# Designing a minibinder against molybdopterin synthase

Our target is the catalytic subunit of molybdopterin synthase from *Luteibacter anthropi*.

Target sequence: MMEVLFHTPLAVEPMLELHAHPECGGLALFVGTVRDHHEGRQVWRLRYTAYEPVAARVIREVEATTKERFGVPYVRIAHRLGDLIIGDVAIVCVVRAPHRAEAFEACRYAVDAVKHGAPIWKEEFYADGSSAFVEGCCIRDDGHDVPHVSPRHPKHTSHG

Starting minibinder: LEELKRELRRLAMEYYGAIFEILYNLKEKVKRKMPGSKAGEKILKKIDREFQEVMREMREVRQAIANLQ

A model of the two together, with the target as the first chain:
């Protein structure tokens, strides 16, 4: 039931569980969509690929860790894989919490943790027919008790 | 050429996938056997750092394959 990786379009509304959490007055939602440009280049489409066995486990661990860390009863994360066009939904994170403060904090934490720790790669395709594997948001300054790396901003510039 | 790229992508995923499995399973074992330990936390941080390096290497390899002519 708890699928986290989807090769089909993500459905946001069912993930909200609007009527299932009567003790929660806070709902935080993050939706990552495909943009039409990156660093001045016109993006035609994206492709997300993953090492799915580990990516799924990482996402589920982030859901569980976020619930425990912030004391919230509901955290749901879904990531789209495959070919996406402009405006498509790539990632959804929903947090239901008693109040808005922990809902927003938990949602931001969860999204950052997935983008940092899940083996998911983004390939941008440009109008000229070329493509590039680009980084998502992989720089974090959290540096706390989360079981993930908080490296010194390692800009690797190795050339072949 | 497209057949070669497809094979290289498959081999890269197979190789790096095995490394991700090893690192993730090792991290889980350390969590189970050394909960709350200061030594365990240091080991977990090293495993996480290696995981990130492998992700970066995979991205670079995938880019090089995509750039083949």
């Amino acid at each position: 039931m708890m699928e986290v990786l989807f090769h089909t379009p993500l459905a946001v509304e069912p993930m909200l569980e609007l009527h299932a959490h009567p003790e929660c007055g806070g709902l935080a939602l993050f939706v990552g969509t495909v943009r039409d440009h990156h660093e001045g280049r016109q993006v035609w489409r994206l492709r997300y690929t993953a090492y799915e066995p580990v990516a799924a486990r990482v996402i589920r661990e982030v859901e569980a860790t976020t619930k425990e860390r912030f004391g919230v009863p509901y955290v749901r994360i879904a990531h789209r894989l495959g070919d996406l066009i402009i405006g498509d939904v790539a990632i959804v994170c929903v947090v239901r919490a008693p109040h808005r403060a922990e809902a927003f904090e938990a949602c931001r934490y969860a999204v950052d943790a997935v983008k940092h720790g899940a083996p998911i790669w983004k390939e941008e395709f440009y109008a000229d027919g070329s493509s590039a594997f680009v980084e998502g948001c992989c720089i974090r300054d959290d540096g706390h008790d989360v079981p993930h790396v908080s490296p010194r901003h390692p800009k690797h510039t190795s050339h072949g | 050429l497209e057949e070669l790229k497809r094979e290289l992508r498959r081999l890269a995923m197979e190789y790096y996938g095995a490394i991700f499995e090893i690192l993730y399973n090792l991290k889980e074992k350390v969590k189970r056997k050394m909960p709350g330990s200061k030594a365990g936390e240091k080991i977990l941080k090293k495993i996480d750092r290696e995981f990130q390096e492998v992700m970066r290497e995979m991205r670079e390899v995938r880019q090089a394959i995509a750039n083949l002519q």

Every structure and outcome here is a computer prediction, and none has been measured.

## 1. F20S

In the F20S variant, the binder's predicted hold on the target is weaker. On our first helix, F20 rests against the target's Y51, V54, P119 and W121, a largely nonpolar patch. Serine only grazes that patch and no longer reaches W121. A small polar group probably leaves too much of it uncovered, so we keep the starting design as our baseline.

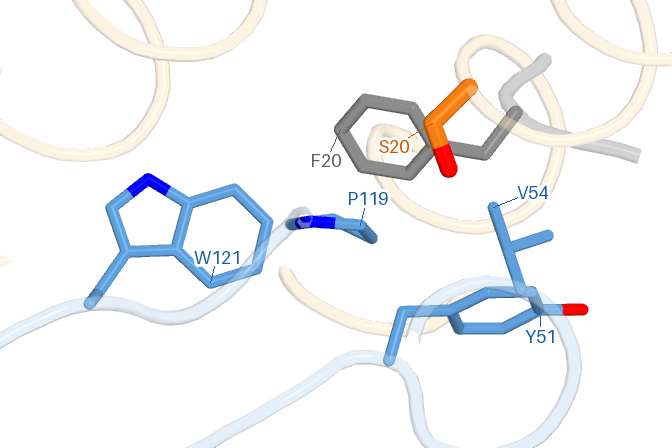
F20S beside target Y51, V54, P119 and W121, with the old side chain in gray, the new one in orange and target residues in blue. Only one of the repeated predictions is pictured each time, with dashes for its possible hydrogen bonds; the text counts only contacts that most of the models share.

## 2. F51Q

The F51Q variant is expected to bind more weakly than the baseline. The binder's F51, on the second helix, lies against target V54 and P119. Glutamine finds no lasting partner, the binder shifts, and our F20 loses the target's Y51 and W121. Contact at position 51 seems to help seat its neighbors too.

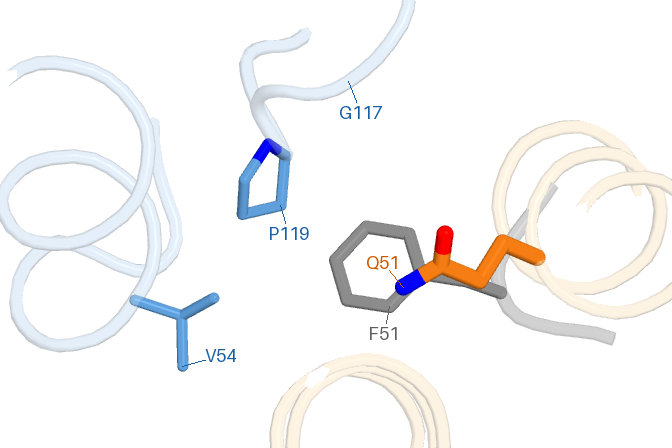
F51Q with target V54, G117 and P119.

## 3. G17L+R56S+R62W

With G17L+R56S+R62W, the modelled complex forms far less readily, and the binder has no reliable placement. In the baseline, G17 just brushes target Y51, R56 has no regular partner, and R62 hydrogen-bonds to target T49 while leaning on F133. Added bulk at 17 or 62 could be the trouble, but we cannot separate the mutations.

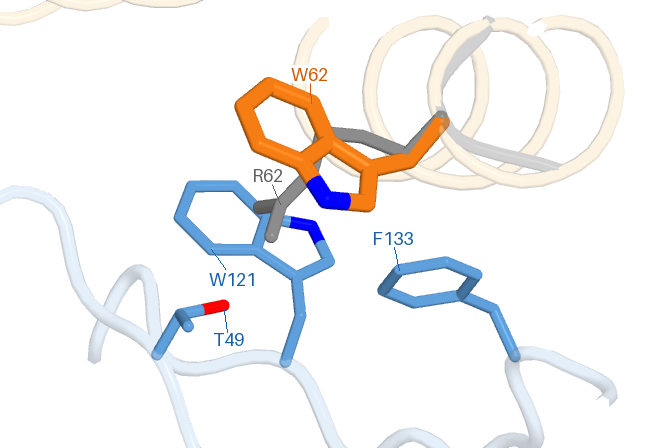
R62W laid onto the earlier design's pose, with target T49, W121 and F133.

## 4. G17E

Taken on its own, G17E appears to disfavor predicted binding strongly, leaving no trustworthy model of the complex. Glycine has no side chain, which may be what lets our first helix lie so close to the target's Y51. Glutamate would bring both bulk and charge into that space.

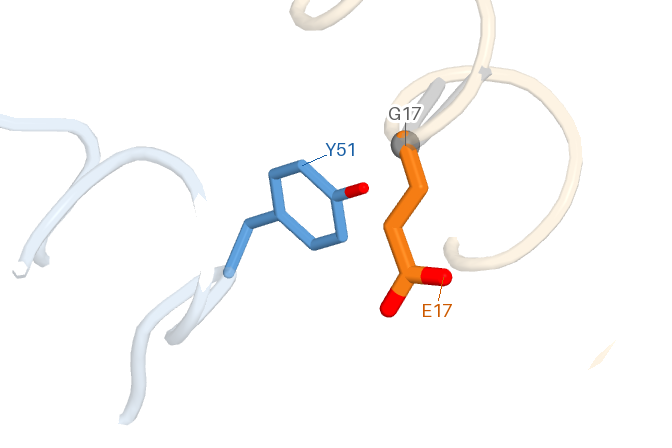
G17E next to target Y51.

## 5. G17A+E21D+F51M

Per the model, G17A+E21D+F51M probably impairs recognition of the target severely, and no convincing arrangement emerges. Look at what our E21 does in the baseline: it hydrogen-bonds to target Y51, lies against Y51 and V54, and forms a salt bridge with R57. Aspartate keeps the charge but shortens the reach. We also add a methyl at 17 and remove the ring at 51, so any of the three could contribute.

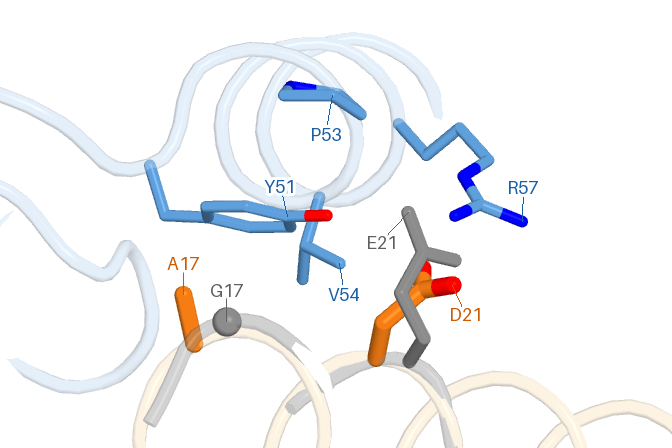
E21D and G17A laid onto the earlier design's pose, with target Y51, P53, V54 and R57.

## 6. E21V+R59N+A66Q

In the E21V+R59N+A66Q variant, the computed hold on the target is much weaker, with no dependable docking. Two charged residues disappear together: our E21, which pairs with target R57, and our R59, which pairs with target E135 and lies along F133. The binder's A66 only skims target E123, S131 and F133. Losing the salt bridges is a plausible cause, though this design does not isolate it.

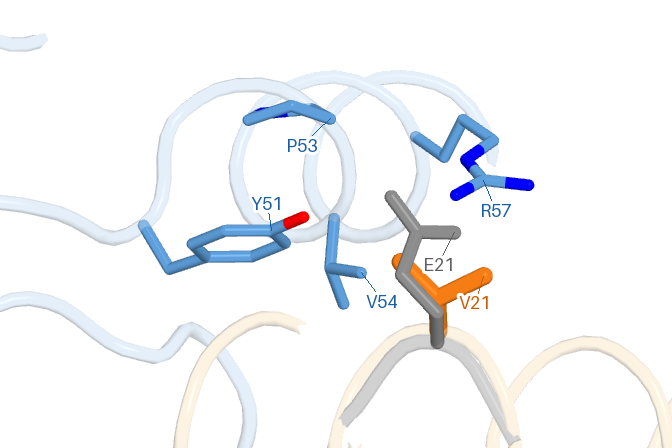
E21V laid onto the earlier design's pose, with target Y51, P53, V54 and R57.

## 7. E28M

The E28M variant is expected to bind more strongly than the baseline. On our first helix, E28 puts a negative charge close to another, the target's E61. Methionine is neutral and settles against that same glutamate. Relief from repulsion probably outweighs the loss of a hydrogen bond from our N25 to target R57. We carry E28M forward into the new baseline.

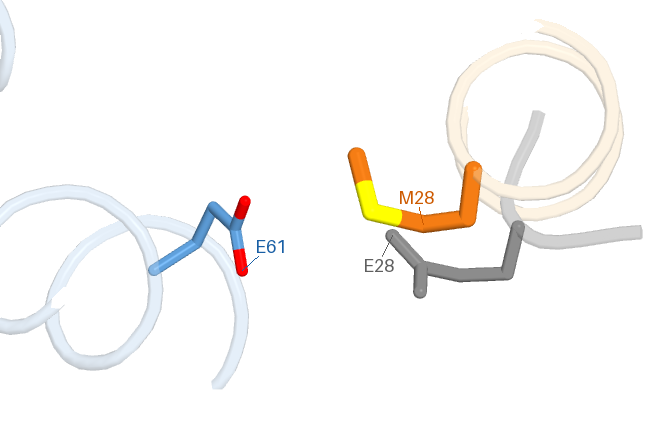
E28M beside target E61.

## 8. F51I

With F51I, the complex is predicted to form less readily. Isoleucine is hydrophobic, yet it fails to maintain the contacts that our phenylalanine makes with target V54 and P119. The binder's N25 regains its hydrogen bond to target R57, evidently without making up the difference. As with glutamine, the side chain loses touch with the target, so being nonpolar seems insufficient here.

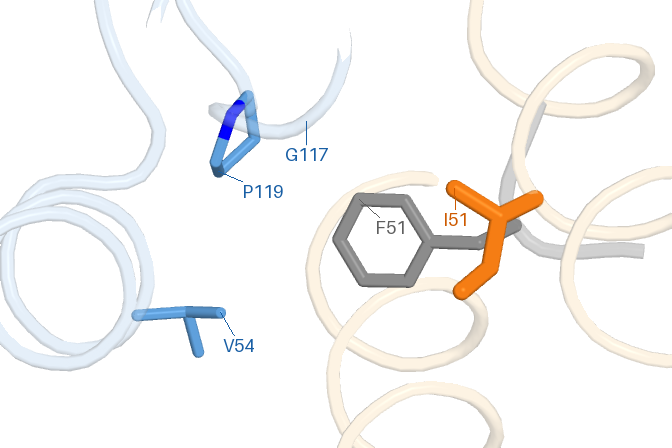
F51I with target V54, G117 and P119.

## 9. F20V+F51I+M58Y

Taken together, F20V+F51I+M58Y appears to disfavor binding in the model. Our V20 keeps target V54 and P119 but gives up the aromatic Y51 and W121. Our I51 again lacks a partner, while Y58 touches target W121 much as methionine does. Elsewhere, the binder's E21 loses its salt bridge to target R57, and R62 trades its bond to target T49 for a salt bridge with E123. F51I is already unfavorable alone, so we cannot judge the other two separately.

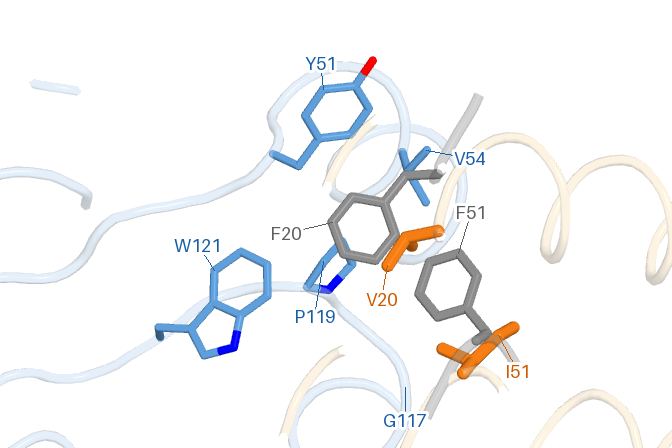
F20V and F51I with target Y51, V54, G117, P119 and W121.

## 10. G17D+Y24N+M55Y

Per the model, G17D+Y24N+M55Y probably damages recognition badly, and the binder finds no credible position. In the baseline, our Y24 covers V54, R57 and V58 on a target helix. Our M55 lies across target A118, P119 and W121, with a backbone hydrogen bond to W121. Both are replaced, and an acid again takes the place of G17. Given G17E, that last mutation might be enough by itself.

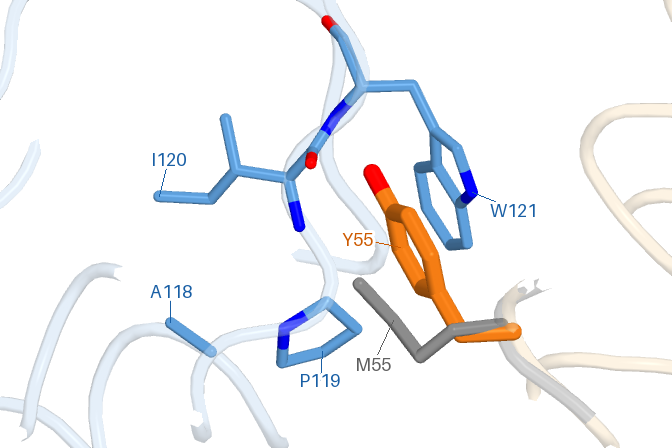
M55Y laid onto the earlier design's pose, with target A118, P119, I120 and W121.

## 11. E21F

In the E21F variant, the predicted hold on the target is far weaker, and the binder cannot be placed with any certainty. This time the mutation stands alone. Phenylalanine can supply neither the hydrogen bond to target Y51 nor the salt bridge to R57, and its ring may crowd the site. Glutamate's length and charge together seem to matter, which also fits the designs carrying aspartate and valine.

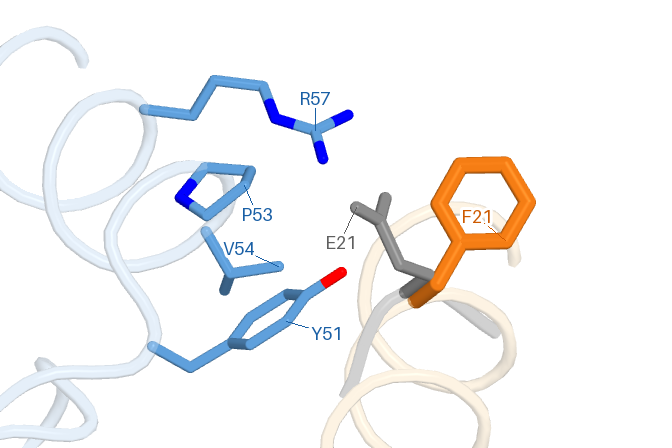
E21F laid onto the earlier design's pose, with target Y51, P53, V54 and R57.

## 12. R62L

The R62L variant should, by prediction, bind more strongly than the baseline. On our second helix, arginine hydrogen-bonds to target T49 and touches F133. Leucine gives up the bond but nestles against both W121 and F133, and those rings plausibly prefer a compact nonpolar neighbor. Our M13 also gains contact with target W121 as our M55 loses its packing there, and our N25 bonds to target R57 again. R62L joins E28M in the baseline.

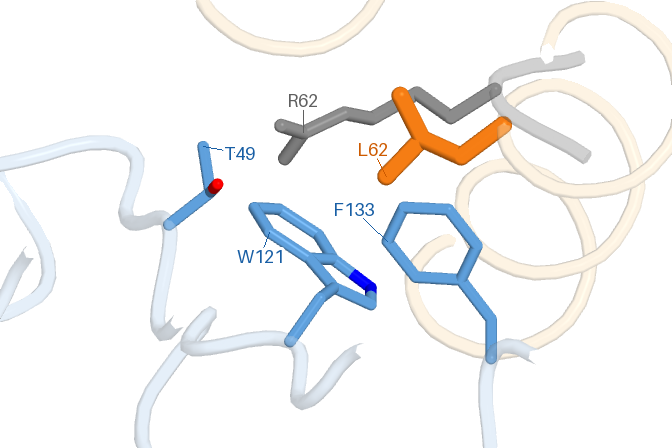
R62L with target T49, W121 and F133.

## 13. F20V+F51W+M55Q

With F20V+F51W+M55Q, the computed complex forms less readily. Our W51 makes respectable contacts, touching target V54, V58 and G117 and hydrogen-bonding to the G117 backbone. But V20 now reaches only target V54, and Q55 loses A118 while keeping P119 and the backbone bond to W121. Our R59 also slips off target W121. Thinner coverage of the nonpolar patch may outweigh whatever tryptophan adds.

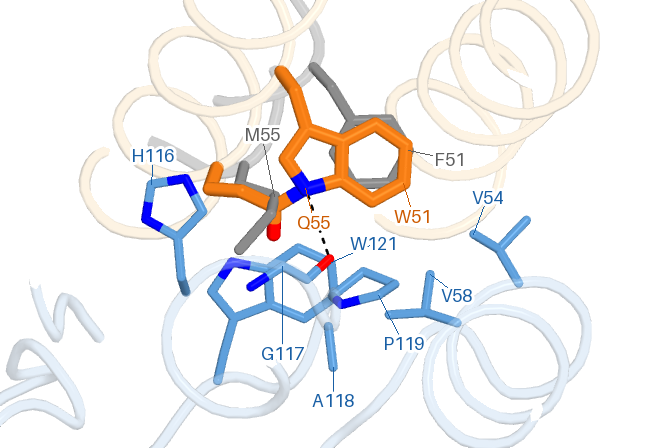
M55Q and F51W with target V54, V58, H116, G117, A118, P119 and W121.

## 14. E21A+D48S+L62V

As a set, E21A+D48S+L62V appears to disfavor predicted binding heavily, with no well-defined complex. Alanine removes the group that links our position 21 to target Y51 and R57. Valine shortens the side chain that meets target W121 and F133, while our D48 has no consistent contact to lose. The earlier designs make E21A the leading suspect, but it is not tested alone.

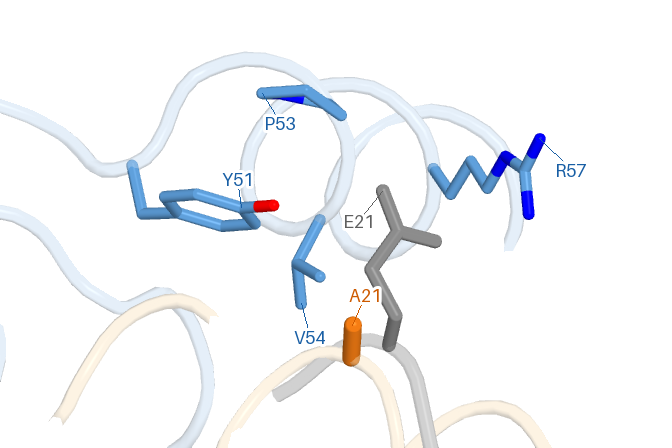
E21A with target Y51, P53, V54 and R57.

## 15. F20R

Per the model, F20R probably impairs recognition drastically, and no reliable binding mode remains. Arginine is large, but it would put a positive charge where our ring meets target Y51, V54, P119 and W121. Alongside serine and valine, this suggests that position 20 needs a side chain both broad and nonpolar.

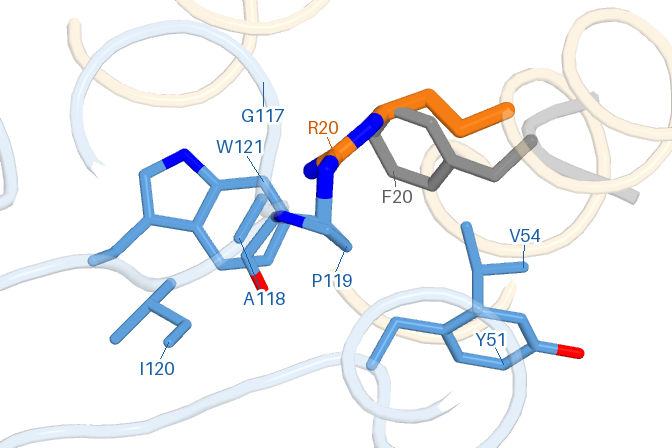
F20R with target Y51, V54, G117, A118, P119, I120 and W121.

## 16. Y24F+F51N+M55I

In the Y24F+F51N+M55I variant, the predicted hold on the target is stronger. Without its hydroxyl, our residue 24 loses a hydrogen bond to the backbone of target R57, and the ring now lies against R57, V58 and E61 instead of reaching V54. Our N51 trades nonpolar contacts for a hydrogen bond to the backbone of target G117. Our I55 covers target G117, P119 and W121 and keeps the backbone bond to W121. Meanwhile, the binder's K31 gains a bond to target T65, and Q52 loses one to the target's H116 backbone.

So position 51 can do without a ring in this setting, perhaps because asparagine stays engaged where glutamine and isoleucine do not. We cannot credit any one mutation, and all three enter the baseline.

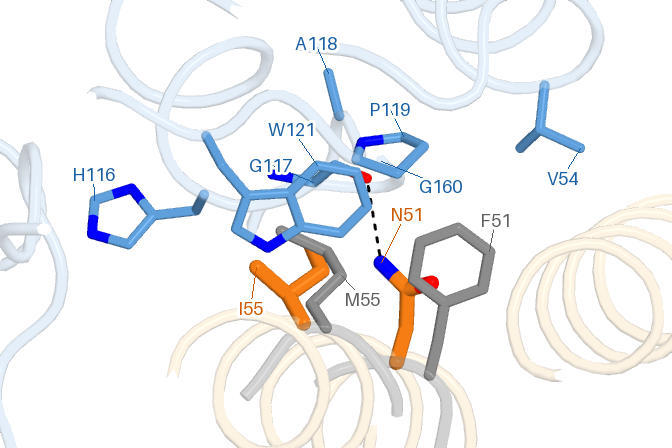
M55I and F51N with target V54, H116, G117, A118, P119, W121 and G160.

## 17. R56E

The R56E variant is expected to bind on par with the baseline. Our R56 has no persistent target contact, and glutamate brings a negative charge near target E135. You might expect a penalty after what we saw at position 28, and the contacts do not explain its absence. We keep arginine.

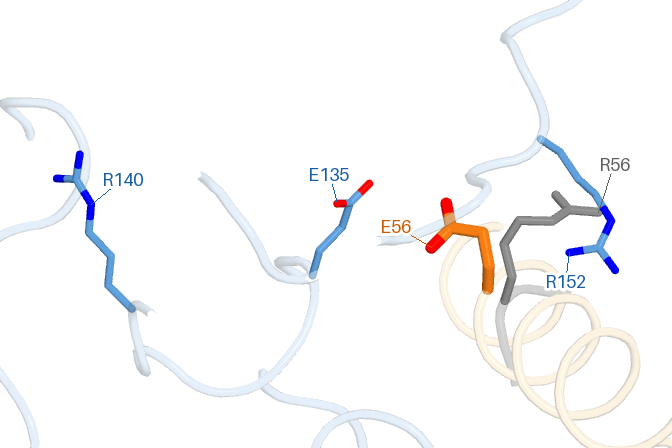
R56E with target E135, R140 and R152.

## 18. K27M

With K27M, the modelled complex forms about as readily. Our lysine has no settled partner, and methionine only brushes target E61. The binder's D48 and Q52 gain hydrogen bonds to target H116, while K31 loses its bond to target T65. Position 27 looks peripheral, and the baseline stays as it is.

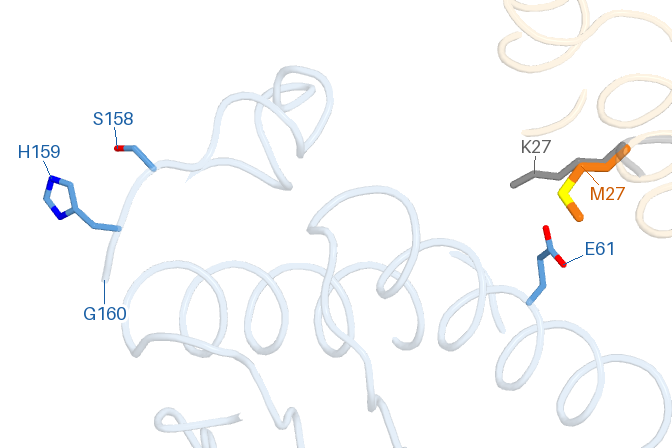
K27M with target E61, S158, H159 and G160.

## 19. R59K

Taken on its own, R59K appears neutral for predicted binding. Lysine preserves our contacts with target W121 and F133 and the salt bridge to E135, though it loses arginine's hydrogen bond to the F133 backbone. A long, positively charged side chain of either kind seems to serve. We retain R59.

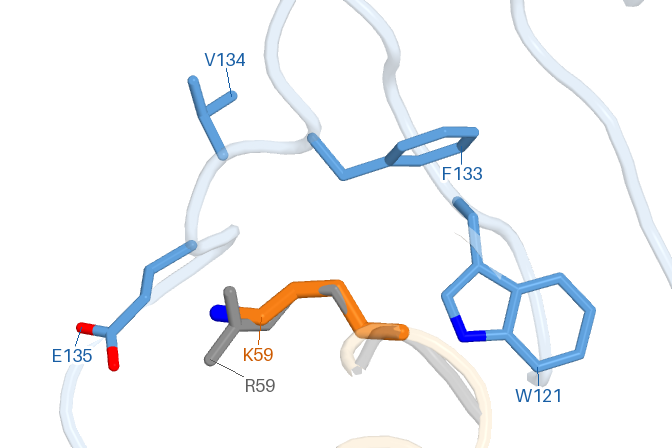
R59K with target W121, F133, V134 and E135.

## What this target wants from a binder

The best design is number 16, which carries Y24F+E28M+F51N+M55I+R62L. It is predicted to bind far better than the starting design, and its interface is modelled with confidence.

Its sequence: LEELKRELRRLAMEYYGAIFEILFNLKMKVKRKMPGSKAGEKILKKIDRENQEVIREMREVLQAIANLQ

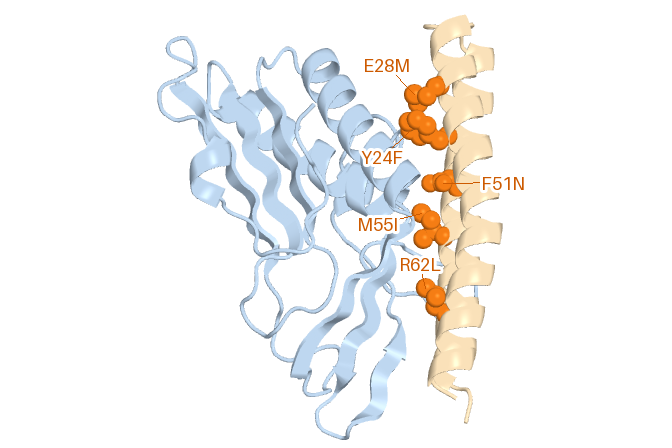
The whole final complex, with the target in pale blue, the binder in pale orange and side chains that differ from the start as orange spheres.

The predictions favor nonpolar coverage of the target's Y51, V54, P119, W121 and F133. On the binder, that means phenylalanine at 20 and leucine at 62, supported by M13, I55 and M58. They favor glycine at 17, close to target Y51, and glutamate at 21, reaching target Y51 and R57.

Around target E61, the preferred binder has neutral M28, with F24 alongside and K31 supplying an opposite charge. At 59, either arginine or lysine can pair with target E135. At 51, the models favor a side chain that stays in contact: phenylalanine against target V54 and P119, or asparagine bonding to the G117 backbone in company with F24 and I55.

They argue against shrinking or charging binder position 20, replacing G17 or E21, putting glutamine or isoleucine at 51, and placing an acid at 28. Binder positions 27 and 56 tolerate the mutations tried, with no predicted gain.